User: The target is the colicin immunity protein from Burkholderia cenocepacia.

Target sequence: MNMMNIDHHRVYDSSDDFFLLAGSIVMKLTTEAAVDVCERAAQQGLVVARIEGGIWRNPGFEARVDCIWDGADPPVDLDAAEQNNQRAAEFIRSESPPHDVFVVTAPSMTGWKHRRRAGP

Starting minibinder sequence: NKKEEIRELLKAYLSQILFLLKIAIRIINDGGEDAEDKVEYIIKAMISDTEDFIEMVKRKLNSQ

Model: Every structure here is a computed model of binder and target together, so the binding outcomes are predictions, not measurements.

User: L9, in the binder's first helix, rests against target E62. Is the L9I mutant a stronger or weaker binder than the starting sequence?

Model: Neither, it is predicted to be about on par, so the start remains the parent sequence, the best design so far. Isoleucine still meets target E62, and these similarly sized hydrophobic side chains seem interchangeable here.

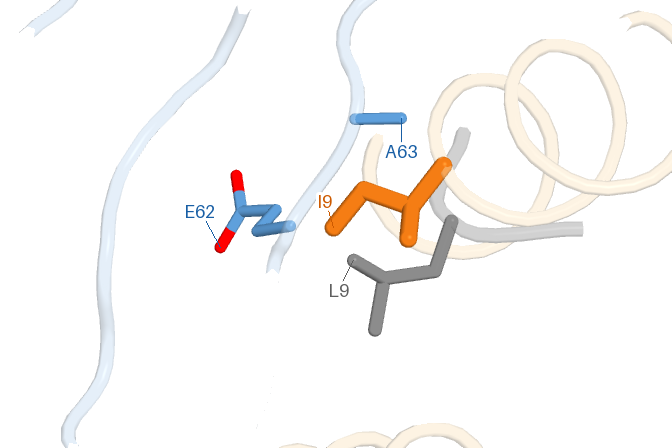
Binder mutation L9I beside target E62 and A63, with the old side chain gray, the new one orange and target residues blue. The close-ups each come from a single predicted structure, whose polar contacts are dashed; the text counts only contacts that most of the models share.

User: Binder Y41, in the second helix, touches target M3, M4, I6 and V26 and hydrogen-bonds to the M3 backbone. Is Y41L worth making?

Model: Probably, yes. A gain in binding is predicted, and Y41L enters the parent sequence. Leucine keeps only the contact with target V26, so the contacts alone don't explain the gain. A compact, helix-favoring side chain may simply fit more easily.

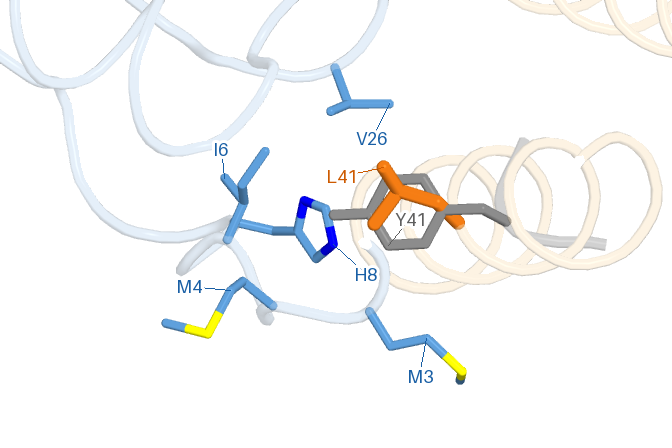
Binder mutation Y41L with target M3, M4, I6, H8 and V26.

User: Binder I42 lies against target I25. Would you expect I42M to destabilise the complex?

Model: No, predicted stability stays the same, and the parent keeps I42. Methionine also reaches target I25, apparently trading one hydrophobic contact for an equivalent one.

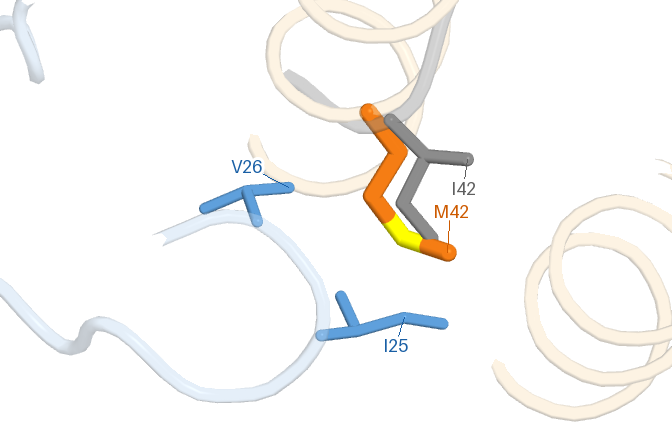
Binder mutation I42M with target I25 and V26.

User: Binder A45 sits against target V26. Does A45S disrupt association?

Model: No, modelled association is unaffected, and A45 stays. Serine is probably small enough to preserve the contact with target V26, but its hydroxyl finds no target partner.

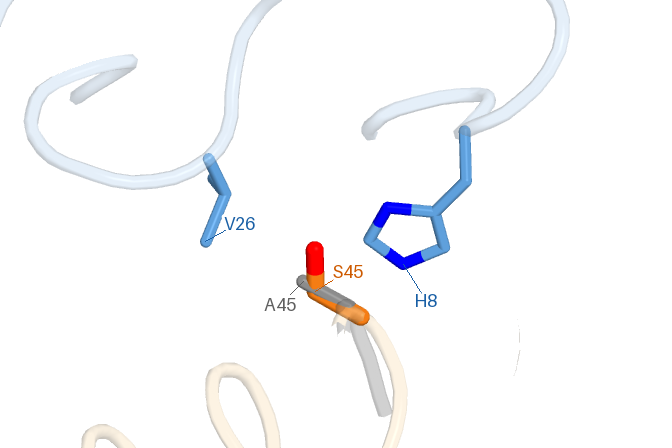
Binder mutation A45S with target H8 and V26.

User: Binder F19 contacts target R50 and T105, while binder L41 and A45 both meet target V26. Say whether combining F19L, L41I and A45L hurts or helps binding.

Model: It hurts predicted binding badly, and none is kept. The model cannot place this mutant reliably, so there are no new contacts to interpret. Leucine at binder position 45 may crowd target V26, but the three mutations aren't separated here.

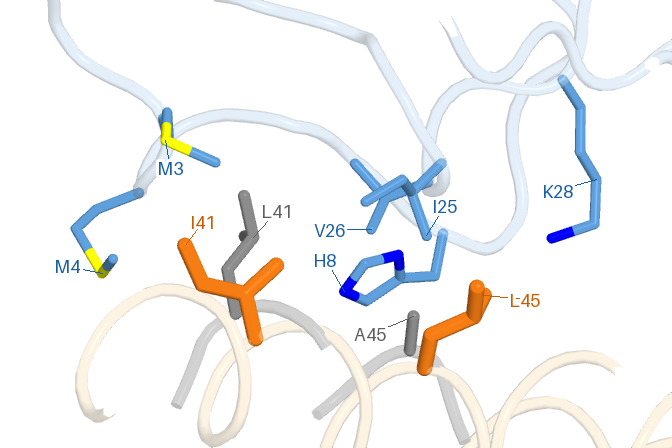
Binder mutations L41I and A45L with target M3, M4, H8, I25, V26 and K28.

User: K11, in the binder's first helix, only grazes target V65. Is the K11Q mutant stronger or weaker than the parent sequence?

Model: Stronger, by prediction, so K11Q is carried forward. Glutamine settles against target V65, and binder S15 gains a backbone hydrogen bond with target R50, although some contacts elsewhere fade. A neutral side chain may suit the nonpolar valine better than a charged one.

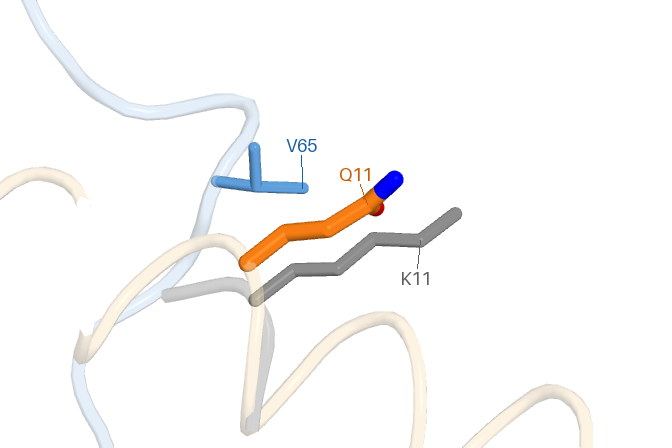
Binder mutation K11Q with target V65.

User: Binder Q16 touches target E52, while E55, in the binder's second helix, has no lasting target contact. Are Q16M and E55L worth making together?

Model: Probably, yes. Binding is predicted to improve, and both join the parent sequence. Binder M16 spans target E52 and A63, and binder L55 reaches target P59. Covering alanine and proline with hydrophobic side chains plausibly helps, though neither mutation can be credited alone.

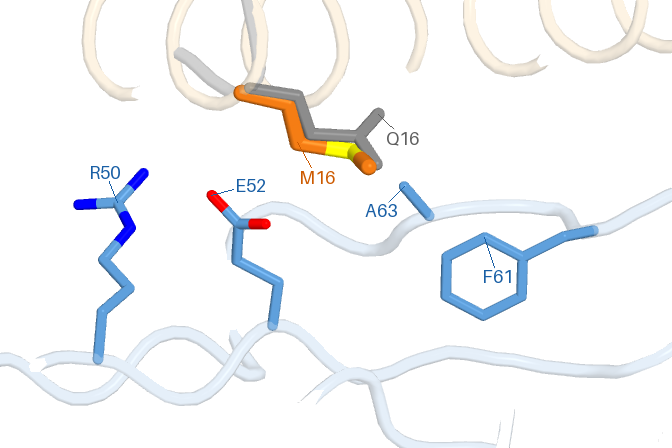
Binder mutation Q16M with target R50, E52, F61 and A63.

User: Binder L9 meets target E62, E33 in the binder's loop brushes target R115, and binder E51 skims target H9. Would you expect L9K, E33D and E51D to destabilise the complex?

Model: Yes, the complex is predicted to be less stable, so the parent stands. Salt bridges form between binder K9 and target E62, and between binder D52 and target K28, but neither new aspartate holds a contact. The charge pairs may not repay the loss of leucine's packing and the glutamates' reach.

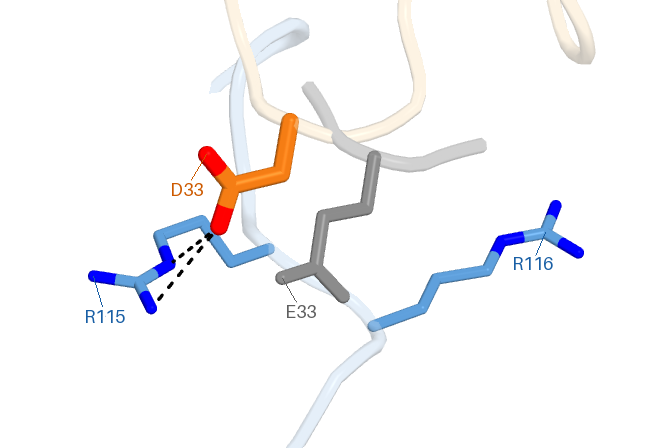
Binder mutation E33D with target R115 and R116.

User: Binder F19 lies against target R50 and T105. Does F19L alone disrupt association?

Model: No, predicted association is unaffected, and F19 stays. Leucine keeps both partners and adds target I25, though binder R26 loses its salt bridge to target D73. The aromatic ring seems dispensable, which points to L41I, A45L or the combination as the trouble in the earlier F19L triple, made on a different parent.

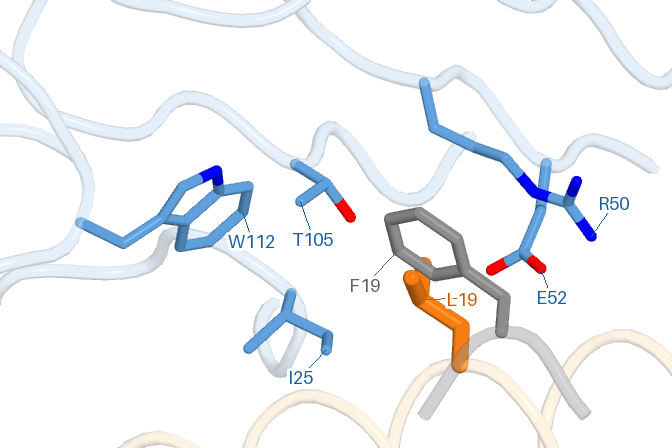
Binder mutation F19L with target I25, R50, E52, T105 and W112.

User: Binder I23 nestles against target I25 and W112. Say whether I23L hurts or helps.

Model: Neither, according to the prediction, so I23 remains. Leucine touches the same residues, suggesting that this hydrophobic patch accepts either branching pattern.

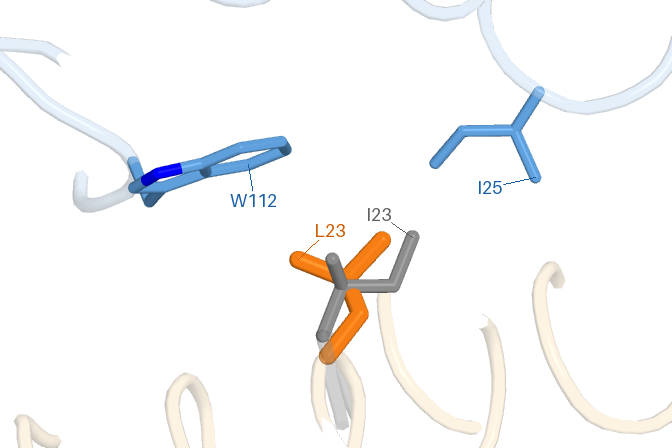
Binder mutation I23L with target I25 and W112.

User: Binder A12 sits against target A63, R64 and V65, and binder K44 grazes target H8. Binder D52 touches target G60 and F61, hydrogen-bonding to the latter's backbone. Is a mutant with A12R, K44S and D52N stronger or weaker than the parent?

Model: Much weaker in the prediction, and it is dropped. Binder R12 keeps alanine's partners, S44 hydrogen-bonds to target H8 and N52 retains the backbone bond, while binder Q11 loses target V65. These contacts hardly explain so large a fall. Arginine may be too bulky for the alanine's site, or removing the charge at binder position 52 may matter.

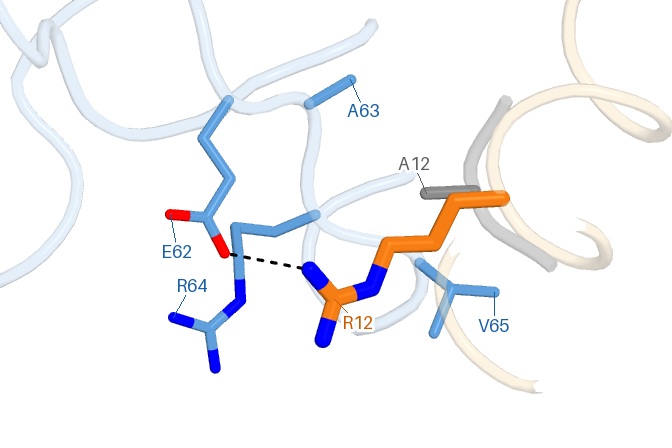
Binder mutation A12R with target E62, A63, R64 and V65.

User: Binder M56, late in the second helix, contacts target R57, G60 and E62. Is M56N worth it?

Model: Not for binding, as no change is expected, and M56 stays. Asparagine keeps target E62 and hydrogen-bonds to the backbone of target F61. That may be offset by lost packing and by binder K60 approaching the similarly charged target R57.

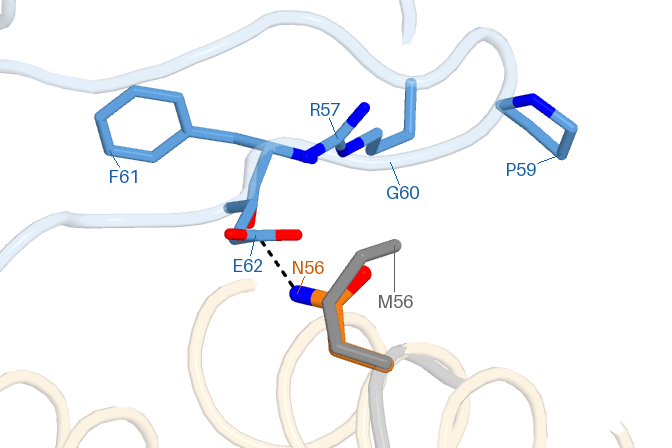
Binder mutation M56N with target R57, P59, G60, F61 and E62.

User: In the current parent, binder L41 touches target M3 and V26. Would you expect L41H to destabilise the complex?

Model: No, computed stability is about the same, so L41 stays. Histidine contacts target M3 and M4 and hydrogen-bonds to their backbones, but leaves target V26. As with tyrosine, bonding to the target's N-terminal stretch seems to bring no net advantage.

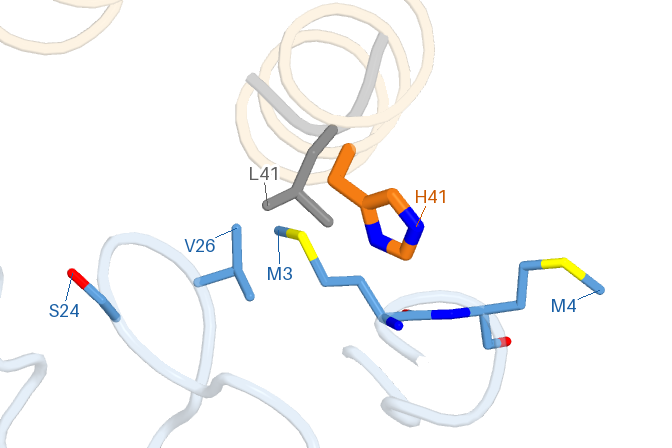
Binder mutation L41H with target M3, M4, S24 and V26.

User: Binder E33 makes only glancing contact with target R115. Does E33R disrupt association?

Model: No, association is predicted to be unaffected, and E33 is retained. Arginine finds no consistent partner, so this loop position probably contributes little with either charge.

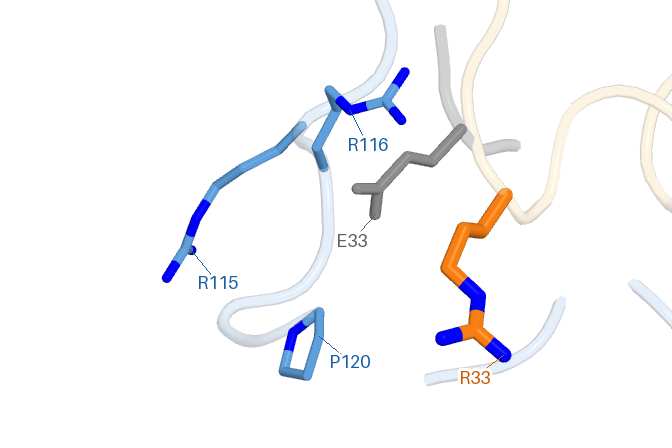
Binder mutation E33R with target R115, R116 and P120.

User: Binder A45 now only brushes target H8 and V26. Say whether A45G hurts or helps.

Model: It hurts predicted binding, so alanine stays. Glycine just grazes target H8. Farther away, backbone hydrogen bonds with target R50 and F61 disappear, although other polar contacts form. Since serine is tolerated here, glycine's flexibility may be loosening the helix and shifting the interface.

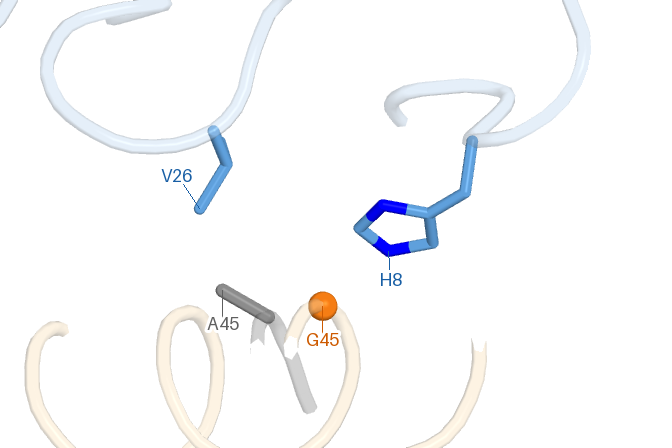
Binder mutation A45G with target H8 and V26.

User: Binder R26 forms a salt bridge with target D73 and leans on target W112, while binder I27 has no regular partner. Is the mutant with R26H and I27W stronger or weaker than the parent?

Model: Neither, it is modelled as about on par, and the parent is unchanged. Binder H26 keeps target W112 but loses the salt bridge. Binder W27 reaches target I25 and hydrogen-bonds to the backbone of target W112, so the gain and loss may cancel.

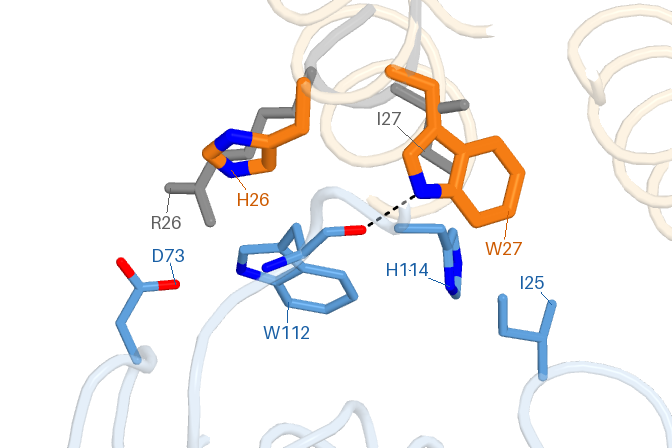
Binder mutations R26H and I27W with target I25, D73, W112 and H114.

User: Binder E33 skims target R115, binder S48 lightly touches target H8 and K28, and binder R59 hydrogen-bonds to the backbone of target P59. Are E33M, S48P and R59K worth making?

Model: Probably not. Binding is predicted to fall sharply, and none is kept. Binder M33 grazes target H114, binder P48 rests on target H8, and binder K59 loses the hydrogen bond. Contacts with target V26 and A63 also drop away. Proline, which interrupts a helix's backbone hydrogen bonding, is a likely cause, though it isn't tested alone.

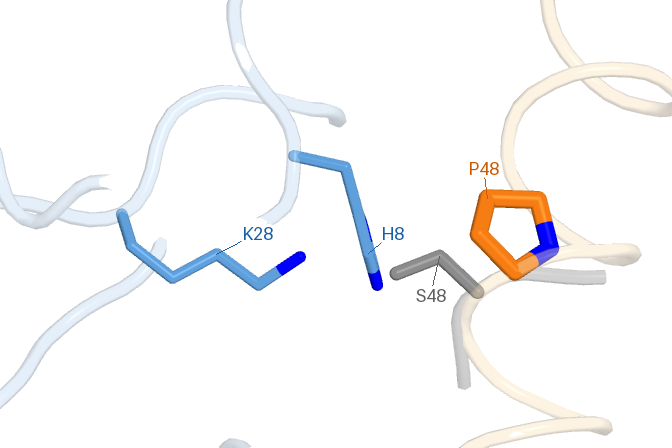
Binder mutation S48P with target H8 and K28.

User: Binder D30 contacts target K113, binder I42 now just skims target I25, and binder S48 brushes target H8 and K28. Would you expect D30E, I42T and S48N to destabilise the complex?

Model: No, the complex is predicted to be stabilised, and all three are adopted. Binder E30 lies along target W112 and K113 and hydrogen-bonds to their backbones. Binder N48 meets target H8 and hydrogen-bonds to target K28, while binder T42 remains marginal. The longer polar side chains may reach partners well enough to outweigh binder D49 approaching the similarly charged target E52, but individual contributions are unresolved.

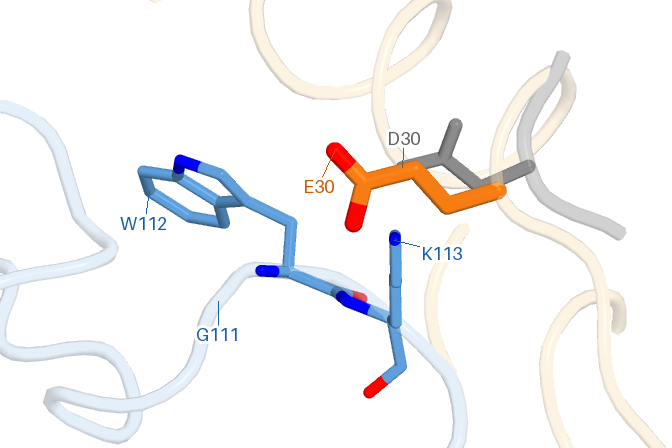
Binder mutation D30E with target G111, W112 and K113.

User: Which design is best overall?

Model: The one carrying K11Q, Q16M, D30E, Y41L, I42T, S48N and E55L. It is predicted to bind far better than the start, with a confidently modelled interface.

Final sequence: NKKEEIRELLQAYLSMILFLLKIAIRIINEGGEDAEDKVELTIKAMINDTEDFILMVKRKLNSQ

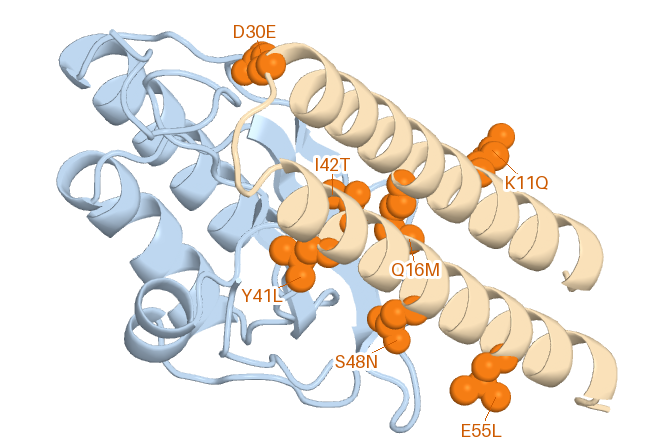
The whole final complex, with the target pale blue, the binder pale orange and side chains that differ from the start as orange spheres.

User: What does this target want from a binder?

Model: The predictions favor two intact helices offering mostly uncharged packing surfaces. On the binder's first helix, that means neutral Q11 beside target V65, small A12 against target A63 to V65, and M16 across target E52 and A63. Hydrophobic residues suit binder positions 9, 19 and 23, where leucine serves as well as the alternatives tried. On the second helix, the favored design places L41 on target V26 and L55 on target P59.

The predictions also favor polar side chains that reach hydrogen-bonding partners. Binder S15 and N48 engage target R50 and K28, while binder E30, D52 and R59 bond to the target backbone at W112 and K113, F61, and P59, respectively. Support for binder M16, E30, N48 and L55 comes only from combined mutations.

They disfavor glycine at binder position 45 and, less certainly, proline at 48 or bulky residues at 12 and 45. An extra salt bridge or hydrogen bond does not reliably improve predicted binding when other contacts are given up for it.